The binder covers a surface formed by two helical stretches, one toward each end of the target chain, and a few loop residues. The target is an XRE family transcriptional regulator from Bacteroidaceae, possibly just one domain of it, and the binder is a 79-residue minibinder.

Target sequence: MIHIGQLIESELHRQERSVSWFAQKLCCERTNVYSIFKRKSIDTALLIRICQILHYDFFAVYSLKLEIKDQVATNPVQ

Starting binder: MVRELRRAFRKNLRASRKHITRRETRRARRILREVIRLVRRGDYRGALRLLRRAVQEAGGAAIAIYANLRDVIQRALAQ

The predicted pose of the binder on its target:
Amino acid sequence: MIHIGQLIESELHRQERSVSWFAQKLCCERTNVYSIFKRKSIDTALLIRICQILHYDFFAVYSLKLEIKDQVATNPVQ
Amino acid sequence: MVRELRRAFRKNLRASRKHITRRETRRARRILREVIRLVRRGDYRGALRLLRRAVQEAGGAAIAIYANLRDVIQRALAQ
């Protein structure tokens, strides 16, 4: 199961960005950022904003978890 | 590409360590070794399949390790 708060926190650390910087970009308090890190799910409007701020596509992670039969490449021979 | 995979792995593991168990770390190291082995043989499709399965089976922050390794390989193949 995806824990989106943990993924966001890990990516923030990977980019070496502070919680204060992220709070400023989100236009919220530092306490709100720490609350986000604890969430297993967040609304998609917030997730889009976070993807834009971090330049990282968290929706692609969700796509990898999906078992959709057309996810296999359409080019079967190379 | 092997250097990029090791670099990405170390950076992602460090970034996620507060959320990653010892068991998850051991599994991630085993998977990295197999990915490197496949890449050295030129079996990039095998490496991508292994990492996709690792993402499917993983939970929490460990998912990022595998997704980001997959990205390294995909970017290299796109060039």

Every structure and outcome here is computed, and none is measured in an assay. Each round mutates the parent, meaning the best design so far, and is judged against it. Mutations are always in the binder, and target residues are identified as such.

Problem 1. What follows from R52->A in helix 3 together with A58->P in the loop after it?

Solution. The pair is computed to be strongly unfavorable, and the parent stays. R52 only grazed target V72, while the backbone of A58 hydrogen-bonded to target K65. Proline restricts the backbone and could disturb that bond, but the mutant has no reliable modelled placement in which to check this.

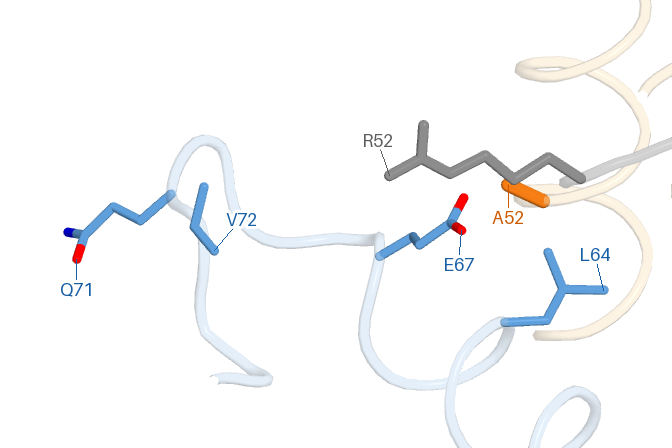
R52->A near target L64, E67 and V72, with the old side chain gray, the new one orange and target residues blue. These views use one predicted model apiece and draw its polar contacts as dashes; the text follows the consensus of the predictions, so the two can differ.

Problem 2. How do A61->W and N68->I, both in helix 4, fare?

Solution. They are computed to be very unfavorable and are dropped. The backbone of A61 bonded to target Q6, and N68 both bonded to and rested against target Y56. Tryptophan may be too bulky, and isoleucine has no polar group to offer the tyrosine. With no dependable model of the complex, both explanations remain conjecture.

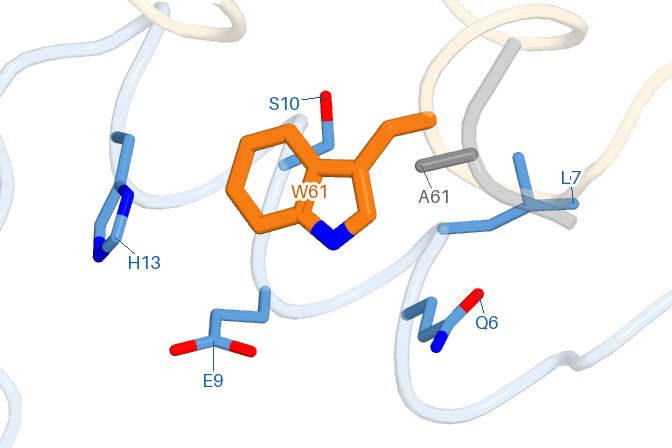
A61->W beside target Q6, L7 and S10.

Problem 3. What is the effect of N12->Q in helix 1 with R52->L in helix 3?

Solution. The change is computed to be favorable, and both mutations enter the parent. N12 brushed target R14, and Q12 is still only lightly in touch, now also with target S10 and E11. L52 trades arginine's glancing contact with target V72 for packing against target L64. Leucine against leucine buries nonpolar surface, a plausible source of the gain, though Q12 may contribute.

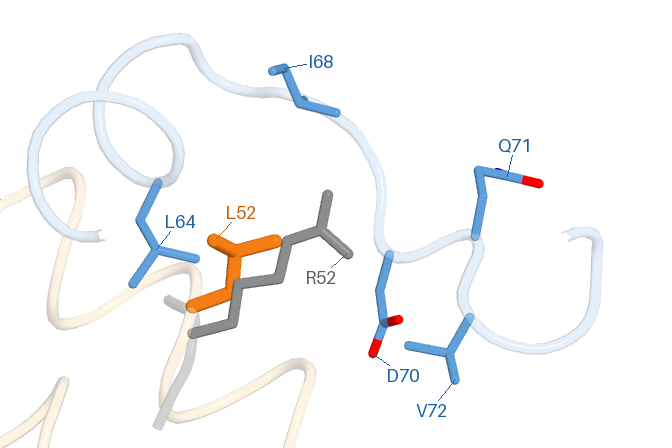
R52->L with target L64, I68 and V72.

Problem 4. What happens with Q56->E in helix 3 and A58->S in the adjoining loop?

Solution. This combination is computed to be unfavorable, so the parent stands. Both positions keep their backbone hydrogen bonds to target K65, and E56 adds packing on target I68. These contacts do not explain the decline, although the new negative charge might sit poorly near target E67.

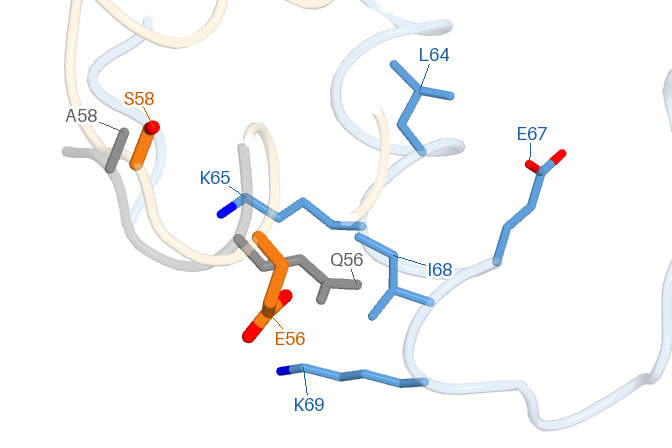
Q56->E and A58->S near target L64, K65, E67 and I68.

Problem 5. Does the design gain or lose from K11->R in helix 1 and A67->V in helix 4?

Solution. It gains: the pair is computed to be favorable and is carried forward. K11 lay against target R14 despite their like charges. R11 does too, and adds a hydrogen bond to that residue's backbone. A67 scarcely reached target L64, whereas the larger V67 nestles against target V61. Either new contact could account for the improvement.

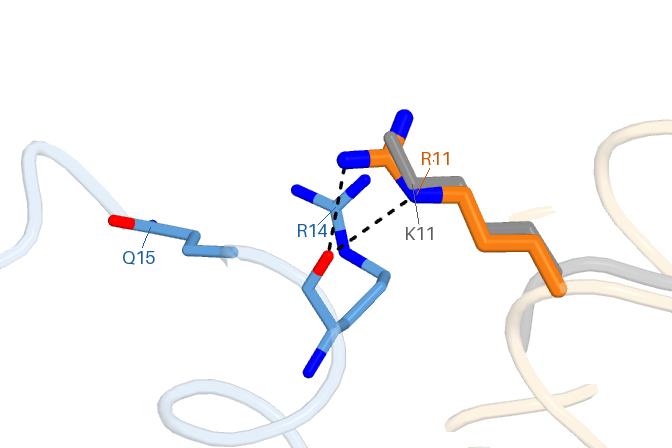
K11->R beside target R14 and Q15.

Problem 6. How does E57->A in helix 3 with V67->I in helix 4 compare?

Solution. The result is computed to be unfavorable, and neither mutation is kept. Position 57 skims target K65 before and after. I67 extends valine's packing from target V61 to target L64 as well, but neighboring N68 loses its bond to target Y56. The extra carbon may nudge helix 4 out of place.

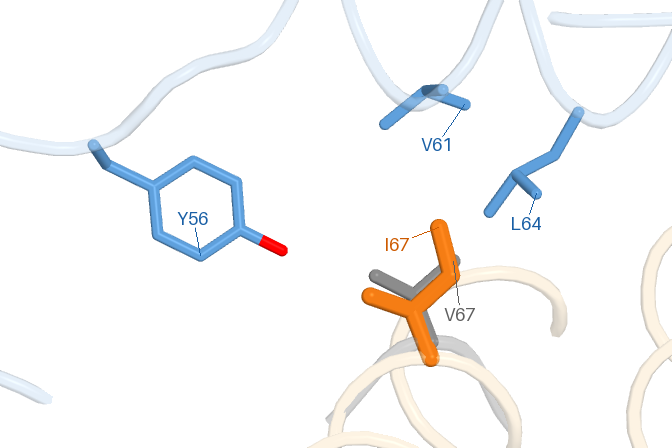
V67->I among target Y56, V61 and L64.

Problem 7. What comes of R11->Y in helix 1 and V55->T in helix 3?

Solution. Together they are computed to be sharply unfavorable, leaving the parent unchanged. Y11 gives up arginine's hydrogen bond and packing, and merely grazes target R14. T55 still leans on target L64, but the backbone bond to target K65 is gone. Placing a hydroxyl against leucine may add to the cost, and new packing of V67 on target L64 does not compensate.

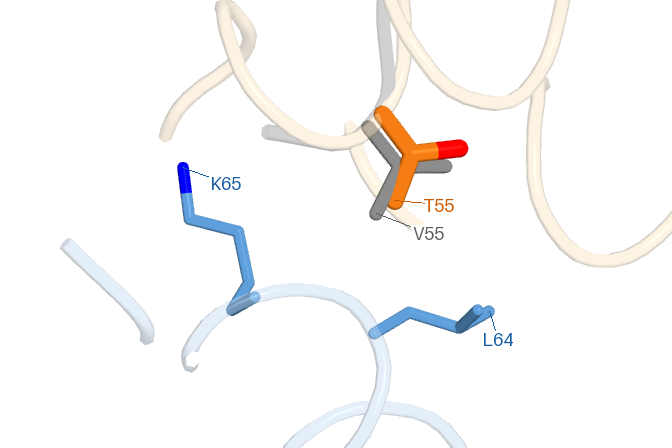
V55->T next to target L64 and K65.

Problem 8. What if E57->A in helix 3 is combined with I63->S in helix 4?

Solution. The effect is computed to be heavily unfavorable, and the pair is discarded. Position 57 loses only a faint contact with target K65. I63 packed against target I2 and K65, whereas S63 hardly reaches target L7 and V61. The backbone bond from A61 to target Q6 also disappears. A small polar side chain probably leaves this largely nonpolar site underfilled.

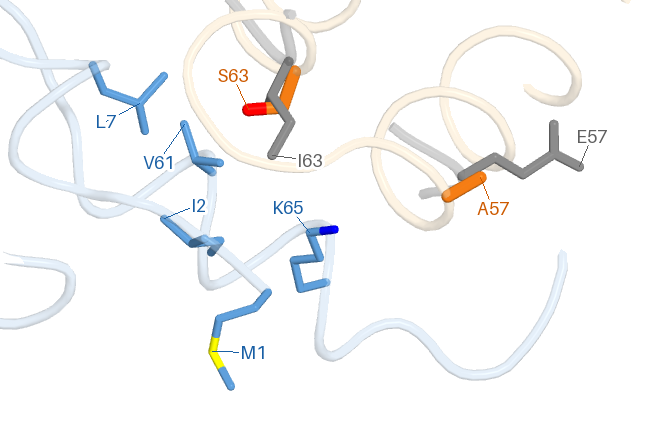
I63->S and E57->A with target I2, L7, V61 and K65.

Problem 9. How does the design respond to S16->T in helix 1 and G60->A in the loop before helix 4?

Solution. These mutations are computed to be unfavorable and are not retained. T16 loses serine's hydrogen bond to target S10. A60 rests on target H3 in place of glycine's backbone bond to target M1.

Elsewhere, Q12 and A15 engage target S10, and I63 meets target V61. However, R11 stops packing on target R14, and Q56 and A61 lose their bonds to target L64 and Q6, respectively. The added methyl groups seem to shift the whole binder.

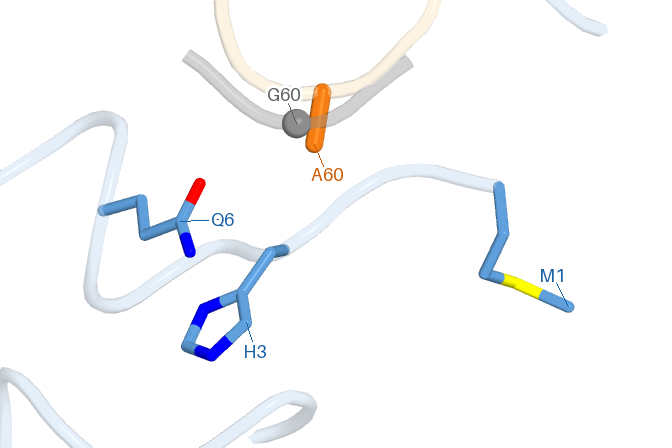
G60->A near target M1, H3 and Q6.

Problem 10. Where do R11->M in helix 1 and Q56->R in helix 3 leave the design?

Solution. The pair is computed to be about neutral, so the parent remains. M11 loses arginine's hold on target R14. R56 keeps glutamine's bonds to target L64 and K65, adds one to the backbone of target L66, packs on target E67, and forms salt bridges with target E67 and D70. A gain at this acidic patch may offset a loss at position 11.

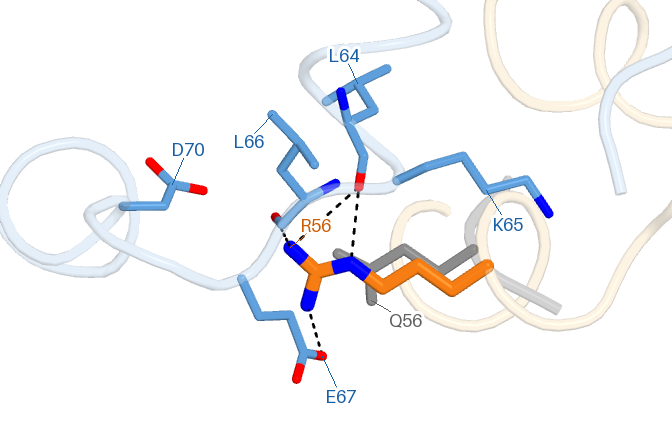
Q56->R with target L64, L66, E67 and D70.

Problem 11. What do L52->V and Q56->E, both in helix 3, do?

Solution. They are computed to be unfavorable, and the parent is kept. V52 maintains packing on target L64, and both new residues touch target I68. E56 retains the backbone bond to target K65 but loses the bond to the backbone of target L64. That fits the chemistry, since glutamine's amide can donate a hydrogen bond to a carbonyl and charged glutamate cannot.

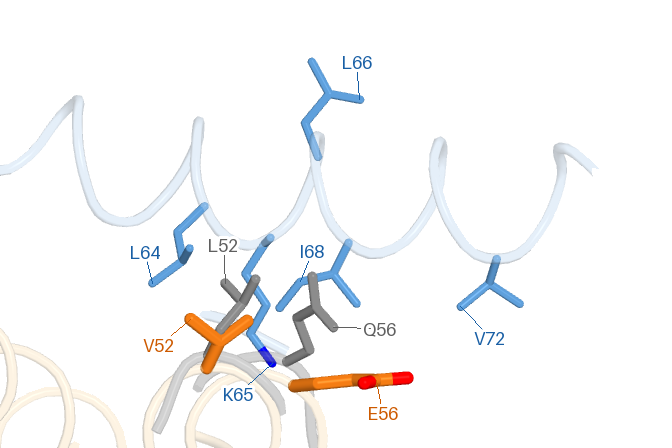
Q56->E and L52->V near target L64, K65 and I68.

Problem 12. What results from H19->Y in the loop after helix 1 and I63->Y in helix 4?

Solution. The outcome is computed to be strongly unfavorable, and both are set aside. Y19 preserves histidine's contacts with target Q6 and E9 and adds packing on the latter. Y63 keeps isoleucine's partners, reaches target V61 and hydrogen-bonds to target K65. Yet S16, V55 and Q56 lose their bonds to target S10, K65 and L64, respectively. The larger rings may make local contacts at the expense of the overall fit.

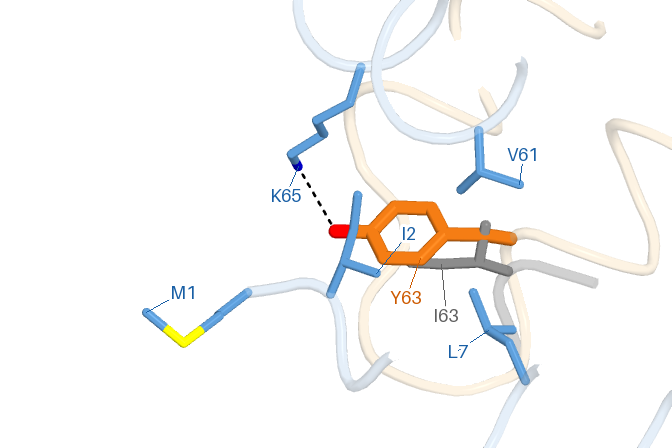
I63->Y among target I2, V61 and K65.

Problem 13. How do R11->S in helix 1 and N68->S in helix 4 perform?

Solution. The two serines are computed to be unfavorable and go no further. S11 loses arginine's bond and packing, only brushing target R14. S68 has no lasting contact, where asparagine bonded to target Y56. Serine is probably too short for either role, and a new bond from Q56 to the backbone of target E67 does not make up the difference.

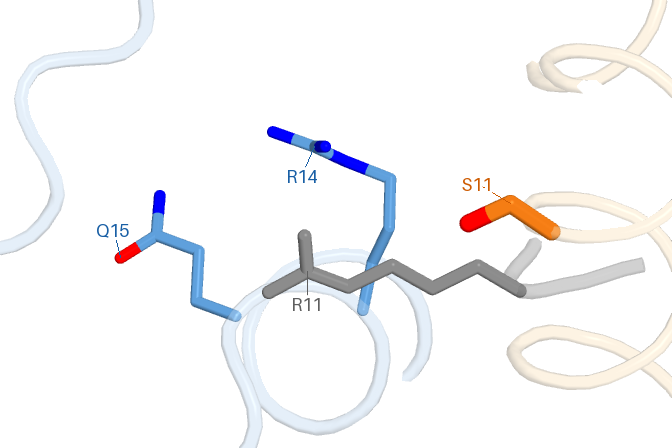
R11->S beside target R14 and Q15.

Problem 14. What is the outcome of Q56->E in helix 3 with I63->W in helix 4?

Solution. It is computed to be severely unfavorable, so the parent holds. Q56 bonded to target L64 and K65, and I63 packed against target I2 and K65. The mutant cannot be placed with confidence, so its contacts are unknown. Tryptophan may overfill the site, though every design carrying E56 has also fallen behind its parent.

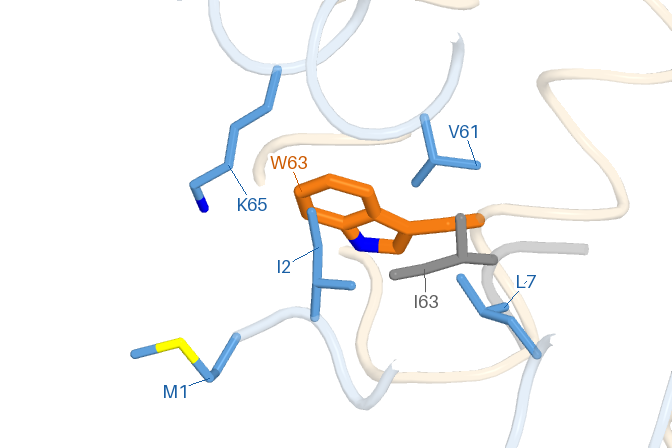
I63->W with target I2, L7, V61 and K65.

Problem 15. What follows from E57->P in helix 3 and V67->F in helix 4?

Solution. This pair is computed to be very unfavorable and is not adopted. P57 loses a marginal contact with target K65 and may distort its helix. F67 spreads beyond target V61 onto target Y56, A60 and L64. V55 gains packing on target K65, but Q56 loses its bond to target L64. As with isoleucine, wider contact at position 67 accompanies a lost bond elsewhere, which suggests crowding.

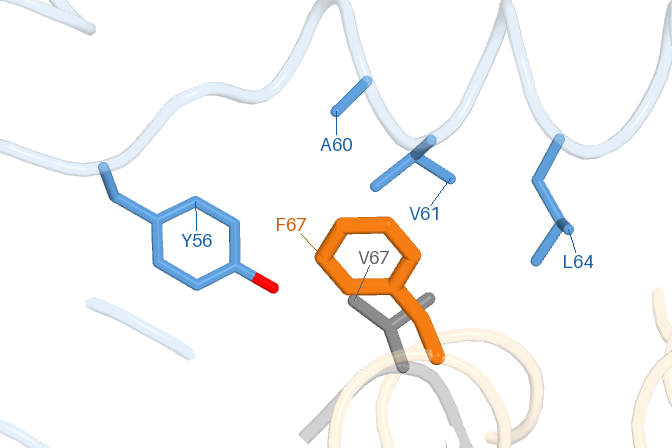
V67->F against target Y56, A60, V61 and L64.

Problem 16. How does the design take A15->H in helix 1 and A64->D in helix 4?

Solution. The mutations are computed to be highly unfavorable, and the parent is unchanged. A15 sat against target H13 and R14, while binder A64 just reached target L7. No trustworthy arrangement emerges for the mutant. Histidine may not fit alanine's space, and aspartate would put a charge beside a nonpolar leucine.

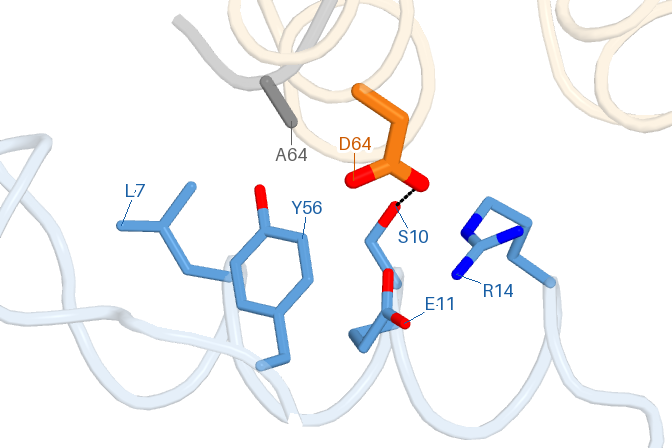
A64->D near target L7, S10, E11 and Y56.

Problem 17. What is the effect of Q56->L in helix 3 with G60->A in the following loop?

Solution. It is computed to be strongly unfavorable, and neither is kept. Leucine cannot reproduce glutamine's side-chain bond to the backbone of target L64. Alanine may restrict the loop where G60 bonded to target M1. The modelled complex is too uncertain to confirm either idea.

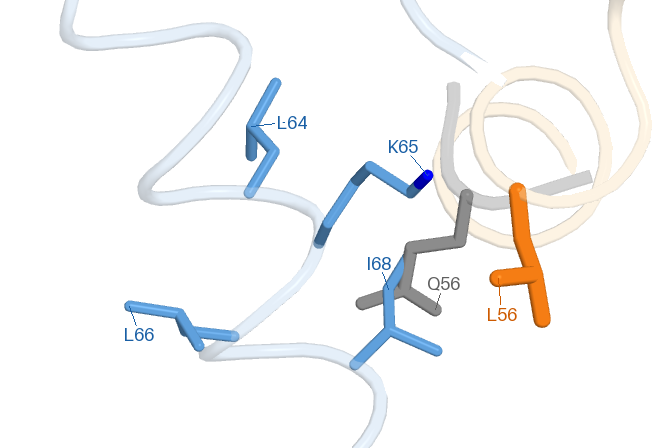
Q56->L beside target L64, K65 and I68.

Problem 18. How do A61->V and A64->L, both in helix 4, turn out?

Solution. They are computed to be favorable and join the parent. V61 gives up alanine's backbone bond to target Q6 and lightly touches target Q6, L7 and S10. Binder L64 packs against target L7, which alanine only grazed, and against target Y56. Q12 gains a bond to target S10, while G60 loses its bond to target M1 and I63 leaves target I2. Filling the nonpolar space at position 64 plausibly outweighs those losses, although the mutations were not tried separately.

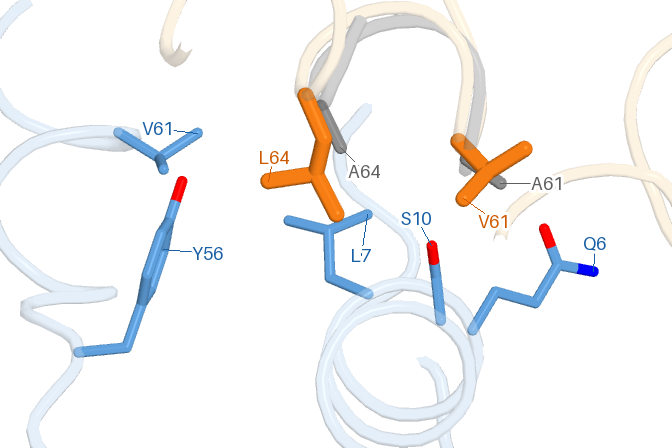
A61->V and A64->L with target Q6, L7, S10 and Y56.

The best design carries K11->R, N12->Q, R52->L, A61->V, A64->L and A67->V. It is computed to be far more favorable than the start, with a confidently predicted interface.

Final binder: MVRELRRAFRRQLRASRKHITRRETRRARRILREVIRLVRRGDYRGALRLLLRAVQEAGGVAILIYVNLRDVIQRALAQ

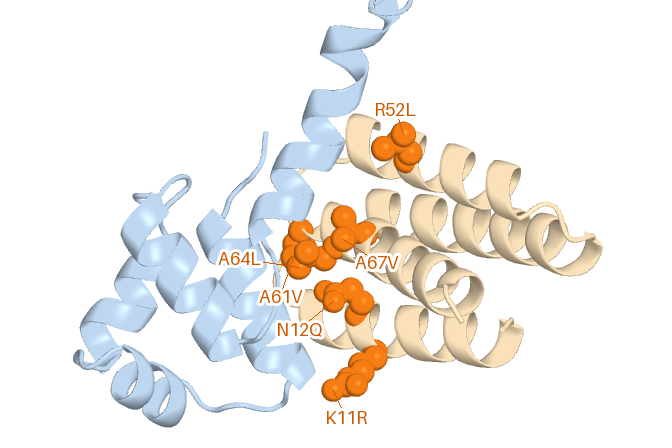
The final complex, with the target pale blue, the binder pale orange and side chains that differ from the start as orange spheres.

Since mutations came in pairs, preferences at single positions are inferences. The predictions favor medium-sized aliphatic side chains against the target's nonpolar face: binder L52 and V55 on target L64, binder I63 on target L7, V61 and K65, binder L64 on target L7 and Y56, and binder V67 on target V61. Binder R70 also covers target L64.

Around this face, they favor polar groups with enough reach: R11 for the backbone of target R14, Q12 and S16 for target S10, K18 and H19 for target E9, and N68 for target Y56. Position 56 appears to suit a hydrogen-bond donor, glutamine or perhaps arginine. The backbone at 55, 56 and 58 should stay placed to bond with target K65, and small residues at 15 and 60 look safest.

The predictions argue against aromatic rings at 61, 63 and 67, serine at 63, acidic residues at 56 and 64, and proline at 57 or 58. They favor filling nonpolar space only as far as the surrounding fit allows.